Engineer: The target is an XRE family transcriptional regulator from Bifidobacterium, possibly just one domain: MTYENPVKDITTERIAELLKQRSITQMQYAEVLNVSQPVVSDKLAGKIVFTSKDIKKTAISLGVTTDYLFGLTDDANVIGKESYL

The starting binder is a nanobody, numbered sequentially along its chain: QVQLQESGGGLVQAGGSLRLSCAASERISSRYIVGWFRQAPGREREFLAQIFVPLGITYYAESVKDRTTISRDNAKNTVYLEMNNLNADDTGIYFCAAIDIYDDDFSGEYQYWGQGTQVTVSS

The predicted pose of the binder on its target:
Amino acid sequence: MTYENPVKDITTERIAELLKQRSITQMQYAEVLNVSQPVVSDKLAGKIVFTSKDIKKTAISLGVTTDYLFGLTDDANVIGKESYL
Amino acid sequence: QVQLQESGGGLVQAGGSLRLSCAASERISSRYIVGWFRQAPGREREFLAQIFVPLGITYYAESVKDRTTISRDNAKNTVYLEMNNLNADDTGIYFCAAIDIYDDDFSGEYQYWGQGTQVTVSS
């Protein structure tokens, strides 16, 4: 029985997948968010939340929309850079 | 804050290449995303490419990704746009722009814009 499984939601799963697909290490992503690498690890494990500022930084730096990160669309070929909001 | 100046525009033959420079008034090797846009006469401004300068993470508009490269030179505090196989539809004013993603009031929109540089592709 794996009771210790962290909470996983669609946003965390999509961020983790993007980092893997783009070959971005947790240390590099920590620089995007302006936090320490242990904080990134805790966010990806579901121990602490991604803030709204984290989501904006992720969307813009990785070239995806916030709608994709929030699970409001499944389109892997996300809209261009005219608007991230 | 940061001031941006594009250069490298001018007349280019169809099938040729362009290399534009975006020089910044302050160091951009930390915290900035720099993007390139263009605007043809009578058209809306179009996103081309961006780079998160500290890490070199790039993203390209689908329509141009096969012939476009964005890069940086931290020593010169400059971001470059290279585009190959030009055609008449590439004629327009090319702008660089920047986002400071560590700004607490960060809106998600490009905040700082250059004056633009004209590129004209002759057929």
């Amino acid at each position: 029985m794996t009771y210790e499984n962290p909470v996983k939601d669609i946003t965390t799963e999509r961020i983790a997948e993007l980092l893997k697909q783009r070959s971005i290490t947790q240390m590099q992503y920590a620089e995007v968010l302006n936090v320490s690498q242990p904080v990134v690890s805790d966010k990806l494990a579901g121990k602490i939340v991604f803030t709204s500022k984290d989501i904006k930084k992720t969307a813009i730096s990785l070239g995806v929309t916030t709608d994709y990160l929030f699970g409001l669309t499944d389109d892997a070929n996300v809209i261009g850079k005219e608007s991230y909001l | 804050q940061v001031q941006l100046q594009e250069s490298g525009g001018g007349l280019v033959q169809a099938g040729g290449s362009l290399r534009l420079s975006c020089a910044a008034s302050e160091r951009i090797s930390s915290r900035y995303i720099v993007g390139w846009f263009r605007q043809a006469p009578g058209r809306e401004r179009e996103f081309l490419a961006q780079i998160f300068v500290p890490l070199g993470i790039t993203y390209y508009a689908e329509s141009v990704k096969d012939r476009t490269t964005i890069s940086r030179d931290n020593a010169k505090n400059t971001v470059y746009l290279e585009m190959n196989n030009l055609n008449a539809d590439d004629t327009g004013i090319y702008f660089c722009a920047a986002i400071d993603i560590y700004d607490d009031d960060f809106s998600g929109e490009y905040q700082y814009w250059g004056q633009g540089t004209q590129v004209t592709v002759s057929s």

How does it sit?

Analyst: Every structure and binding change here is a computational prediction, not an observation. CDR2 lies against the target's I24, Q28, V32 and G63. The binder's I33, I99 and F106 gather around the target's helical I60, while CDR3 also reaches the target's E31, N34 and K53.

Engineer: Binder I33 rests on target I60 and S61, Q50 hydrogen-bonds to Y84 and the I60 backbone, and G108 grazes I60, Y84 and L85. If I33Y, Q50Y and G108F were the only differences, would binding remain the same?

Analyst: No, it is predicted to fall sharply. No reliable pose emerges. Three added rings may crowd the area around I60, though none can be blamed individually.

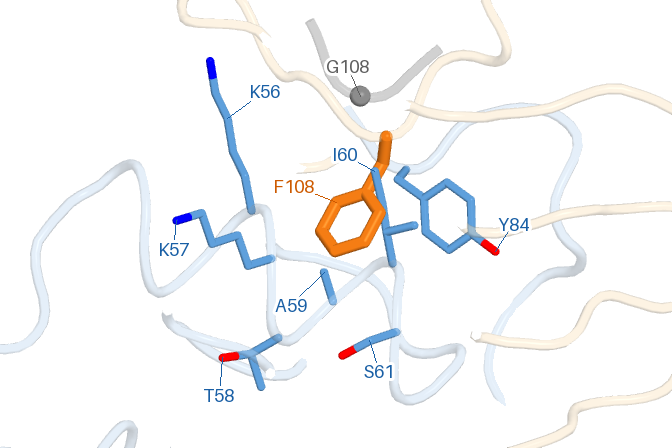
G108F is laid onto the earlier pose near target I60 and Y84, with the old side chain gray, the new orange and target residues blue. Throughout, dashed lines are the polar contacts of just the one model drawn; only those that persist from model to model count as bonds in the text.

Engineer: Binder F52 touches target V32, D104 forms a salt bridge with K53, and F106 lies on K56, K57 and I60. Is F52Y with D104H and F106M a gain in affinity?

Analyst: No, predicted affinity drops, and the pose is uncertain. Removing the negative charge opposite K53 is one possible cause.

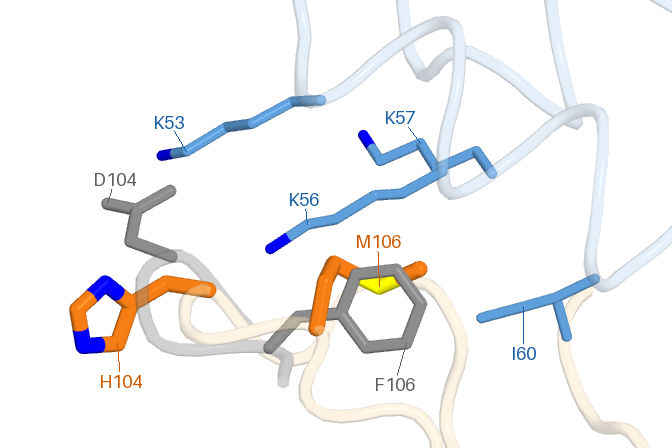
F106M and D104H are shown with target K53, K56, K57 and I60.

Engineer: Binder I101 only brushes target V32 and K57. How does binding shift with I101E, plus Q50E and F106Y at the contacts already described?

Analyst: Far downward in the model, with no dependable pose. Two new carboxylates near a largely nonpolar patch may be costly to bury.

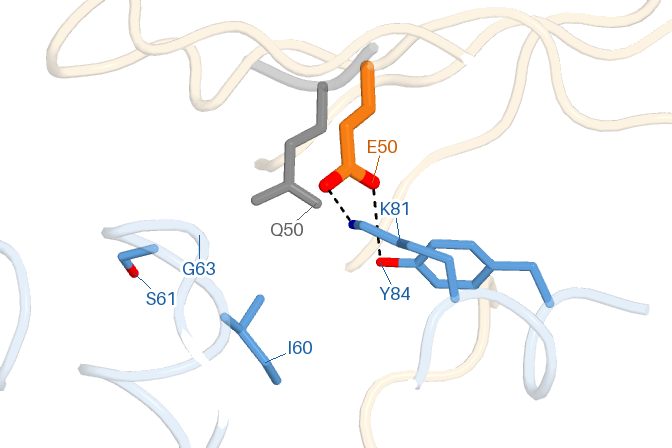
Q50E is shown with target I60, S61 and Y84.

Engineer: Binder I57 sits against target I24. I57W: good idea or bad?

Analyst: Good idea; predicted affinity rises, making this the best design so far. The broad indole covers I24, V32 and L62, probably burying more hydrophobic surface. The pose shifts: binder Y59 gains hydrogen bonds to target R22 and the L62 backbone, I101 settles on V32, and Q50 loses its bond to Y84.

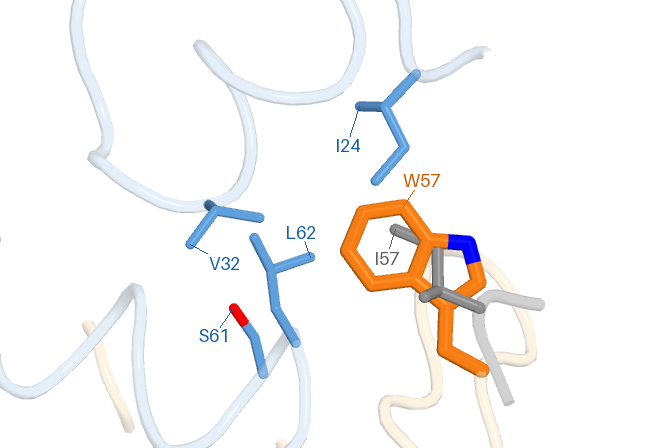
I57W is shown with target I24, V32 and L62.

Engineer: Binder I101 now meets target V32, and its backbone bonds to K57. With I101V alone, would binding remain the same?

Analyst: No, it is expected to decrease. Valine keeps the backbone bond and lies against K57, but seems too short to reach V32.

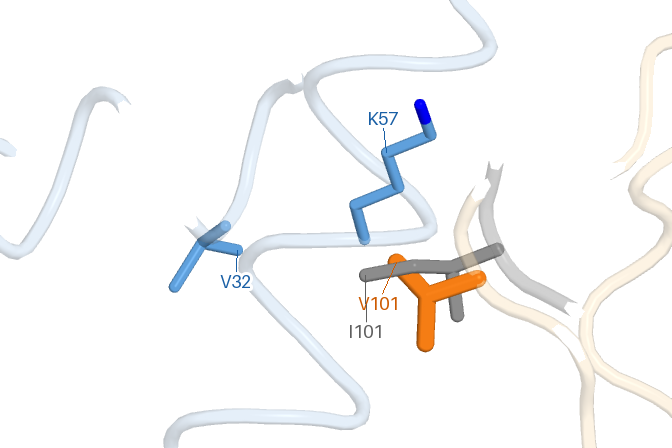
I101V is shown with target V32 and K57.

Engineer: Binder Y102 touches target E31 and N34 and hydrogen-bonds to the E31 backbone, while G108 skims I60. Does Y102F with G108R gain affinity?

Analyst: No, computed affinity falls steeply, and the binder cannot be placed with confidence. The missing hydroxyl, a bulky arginine replacing glycine, or both could be responsible.

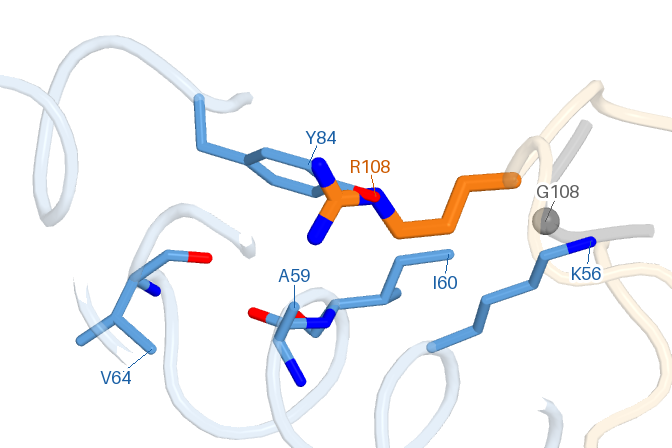
G108R is laid onto the earlier pose near target K56, I60 and Y84.

Engineer: Binder D105 hardly reaches target K53. How does binding shift with D105E?

Analyst: It barely shifts in the prediction. The glutamate finds no lasting partner, so this position probably contributes little.

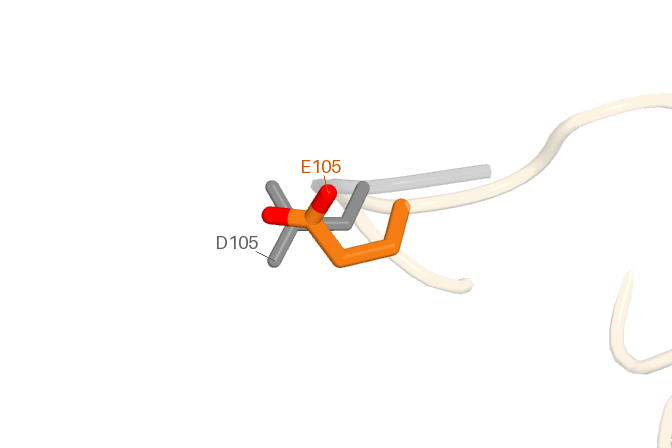
D105E is shown with no target residue close enough to draw.

Engineer: Binder L55 leans on target Q28. Is L55F a good idea?

Analyst: Yes, modelled affinity rises, and it joins I57W in the best design so far. The flat ring spans Q28 and E31, plausibly covering their side-chain carbons. Binder F52 also picks up target S61, and W57 picks up Q28.

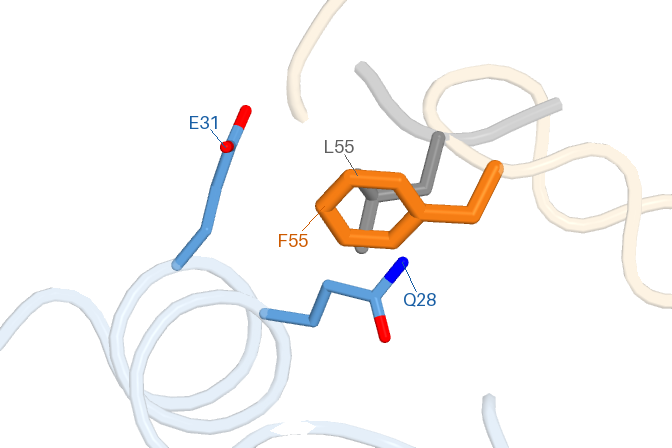
L55F is shown with target Q28 and E31.

Engineer: Binder Y59 contacts target L62 and G63 and hydrogen-bonds to R22 and the L62 backbone. Would binding remain the same with Y59N?

Analyst: Yes, about the same by prediction, so it is not adopted here. Asparagine retains the L62 bond and G63 contact, and binder F47 meets target G80. The bond to R22 appears dispensable.

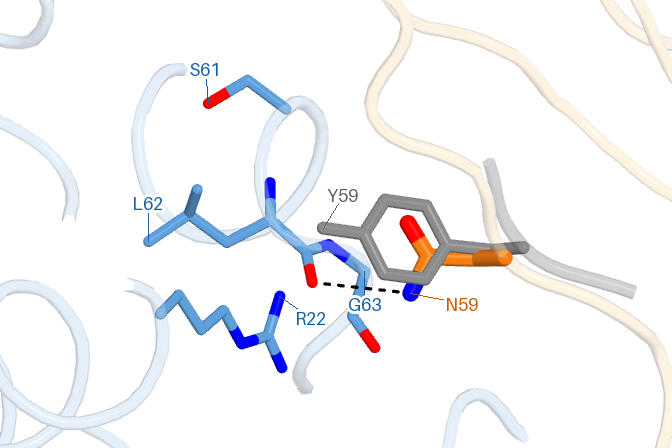
Y59N is shown with target R22, L62 and G63.

Engineer: Does Y59N gain affinity when paired with Y102T, replacing the binder tyrosine against target E31 and N34?

Analyst: No, predicted affinity is much lower. T102 holds no stable contact, and N59 loses the L62 bond. Since Y59N alone is neutral, the likely cause is giving up Y102's contacts with nothing in return.

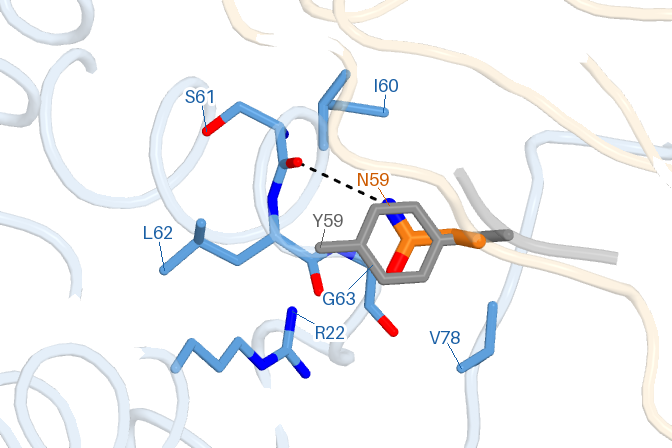
Y59N is shown with target R22, L62, G63 and V78.

Engineer: Binder I33 lies on target I60 and S61, and F52 on V32 and S61. How does binding shift when I33V and F52Y accompany Y59N?

Analyst: Upward in the model, and all three enter the best design so far. V33 keeps I60, Y52 keeps both partners, and N59 bonds to the L62 backbone while touching G63 and V78. Binder I101 and F106 gain contact with I60, though two CDR3 backbone bonds disappear. The smaller valine may let the loops settle closer, but its share is not isolated.

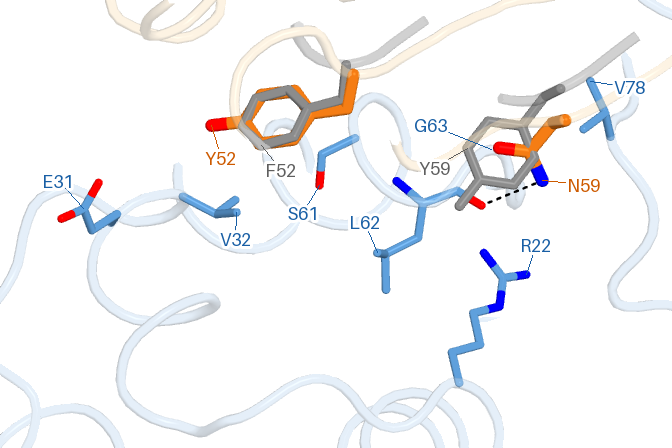
Y59N and F52Y are shown with target V32, S61, L62 and G63.

Engineer: Binder F55 covers target Q28 and E31, and Y110 touches E82. F55Y with Y110R: good or bad?

Analyst: Neither, really; predicted binding holds steady, and both are left out. Y55 covers the same pair, while R110 finds no regular partner. The pose moves, and new hydrogen bonds to target E31 and Y84 may offset lost packing on K57.

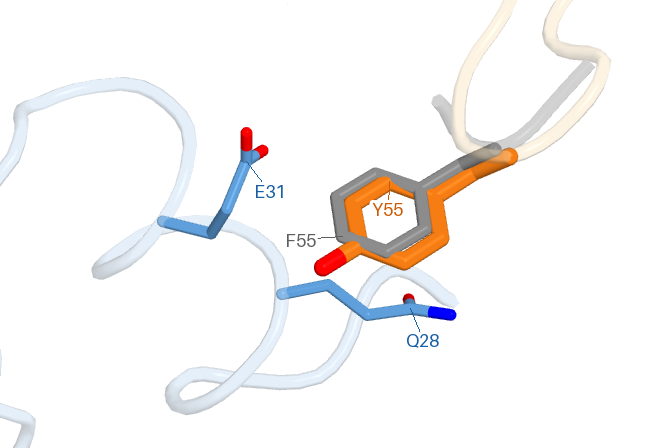
F55Y is shown with target Q28 and E31.

Engineer: Binder Q50 bonds to the target's I60 backbone, Y102 bonds to the E31 backbone and touches N34, and G108 grazes I60. Would binding remain the same with Q50F, Y102L and G108D?

Analyst: No, a large decrease is predicted. F50 meets target S61, G63 and Y84, and D108 bonds to S83 and Y84, but L102 makes only glancing contact. The additions apparently cannot repay two lost bonds to the target's backbone.

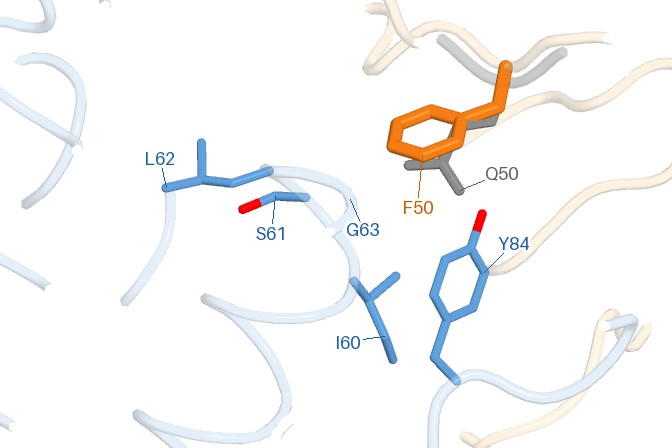
Q50F is shown with target I60, S61, G63 and Y84.

Engineer: Binder V33 touches target I60, while F106 lies along K56, K57 and I60, its backbone bonded to K56. Is V33I with F106Y a gain?

Analyst: No, it reduces computed affinity. I33 regains S61, but Y106 keeps only I60, and binder I101 leaves K57. Either enlargement might push CDR3 off the lysines.

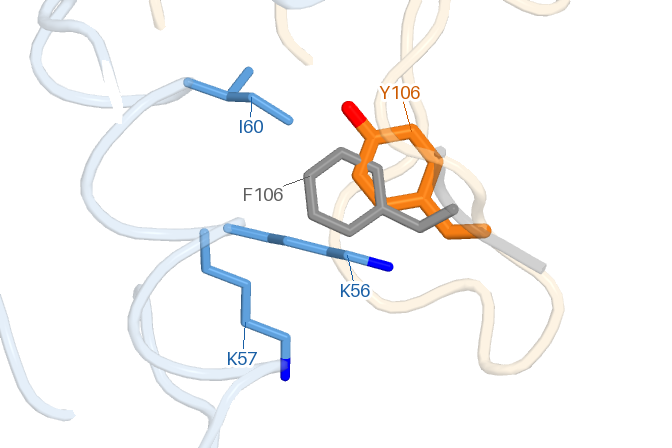
F106Y is shown with target K56, K57 and I60.

Engineer: Binder W57 spans target I24, Q28, V32 and L62, and D104 pairs with K53. How does binding shift with W57F and D104E?

Analyst: Steeply downward, the model predicts. F57 reaches only I24 and L62, and E104 loses the salt bridge. Both mutations look conservative, yet ring size and side-chain length may each matter.

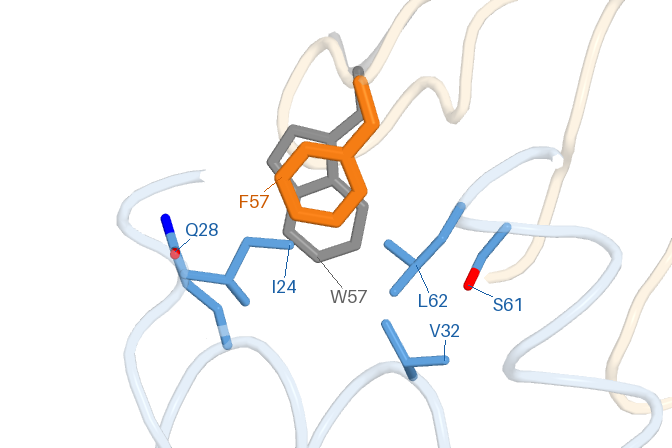
W57F is shown with target I24, Q28, V32 and L62.

Engineer: Binder I101 now rests on target K57 and I60. Is I101V good or bad in this setting?

Analyst: Neither; expected binding holds steady, and isoleucine stays. Valine keeps only K57, which binder F106 loses. Unlike before, there is no V32 contact to forfeit, which may explain the milder result.

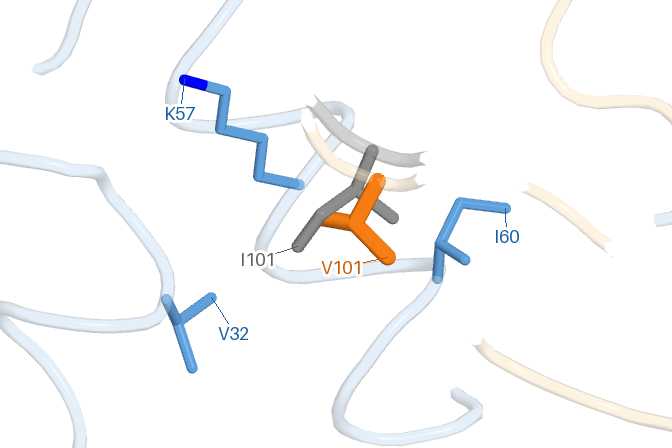
I101V is shown with target V32, K57 and I60.

Engineer: Binder Y52 sits on target V32 and S61. With only Y52I, would binding remain the same?

Analyst: No, it is predicted to drop greatly. Isoleucine retains only S61. Although binder F55 picks up V32, N59 loses its L62 bond and I101 leaves K57 and I60, suggesting that the ring supports the surrounding interface.

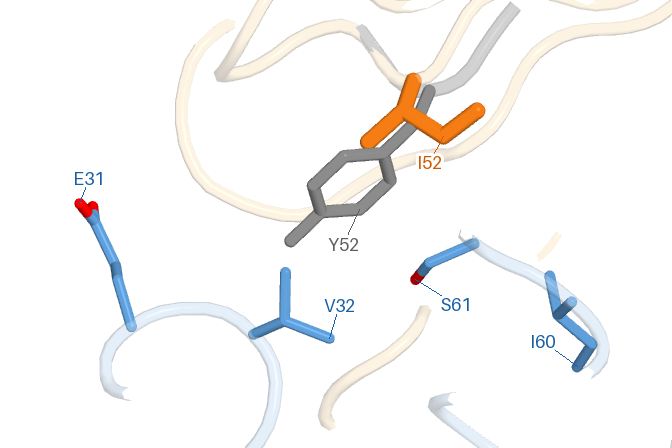
Y52I is shown with target V32, I60 and S61.

Engineer: Does replacing that same tyrosine through Y52R, with G108N at the binder glycine beside target I60, gain affinity?

Analyst: No, modelled affinity is far lower, with no trustworthy pose. Losing the ring probably hurts again, though the asparagine may contribute.

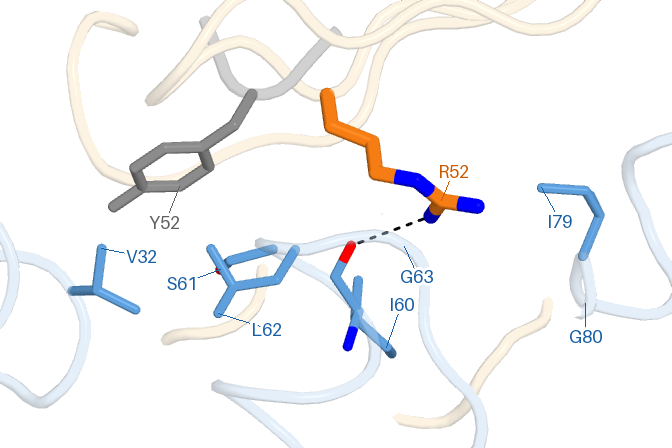
Y52R is shown with target V32, I60, S61 and L62.

Engineer: Binder Y102 still bonds to the target's E31 backbone and touches N34, and Y110 rests on E82. How does binding shift with Y102D and Y110M?

Analyst: Upward by prediction, and both are kept. D102 forms a salt bridge with target K57, while M110 only brushes Y84. Binder R31 now bonds to the target's E31 and V32 backbones, despite lying near the like-charged K57. Aspartate plausibly supplies a charge pair that threonine and leucine cannot, though it is never tried alone.

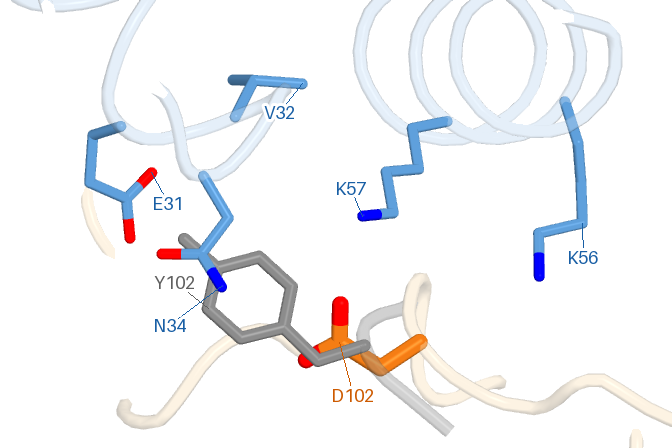
Y102D is shown with target E31, N34 and K57.

Engineer: Which design is best overall?

Analyst: That mutant, which carries I33V, F52Y, L55F, I57W, Y59N, Y102D and Y110M: QVQLQESGGGLVQAGGSLRLSCAASERISSRYVVGWFRQAPGREREFLAQIYVPFGWTNYAESVKDRTTISRDNAKNTVYLEMNNLNADDTGIYFCAAIDIDDDDFSGEMQYWGQGTQVTVSS

It is predicted to bind far better than the start, with a confidently modelled interface.

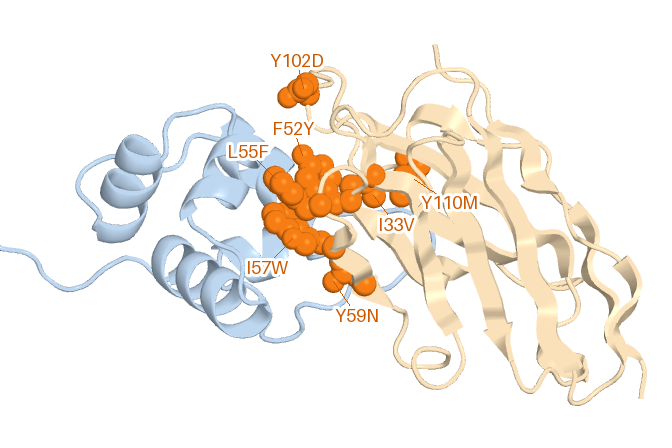
The final complex shows the target in pale blue, the binder in pale orange and the changed side chains as orange spheres.

Engineer: What does this target want from a binder?

Analyst: The predictions favor CDR2 aromatics: tryptophan at 57 over target I24, V32 and L62, a ring at 55 over Q28 and E31, and another at 52 over V32 and S61. Around target I60 they favor nonpolar V33, I99, I101 and F106, with Q50 and N59 bonding to the target's backbone. Aspartates at binder 102 and 104 complement target K57 and K53, while binder R31 and framework R45 pair with target E31 and E82.

They argue against shrinking the rings at binder 52 or 57, or removing Y102 without a replacement interaction. Every mutant altering Q50, D104, F106 or G108 also scores lower, but always alongside other mutations, so those warnings are less certain.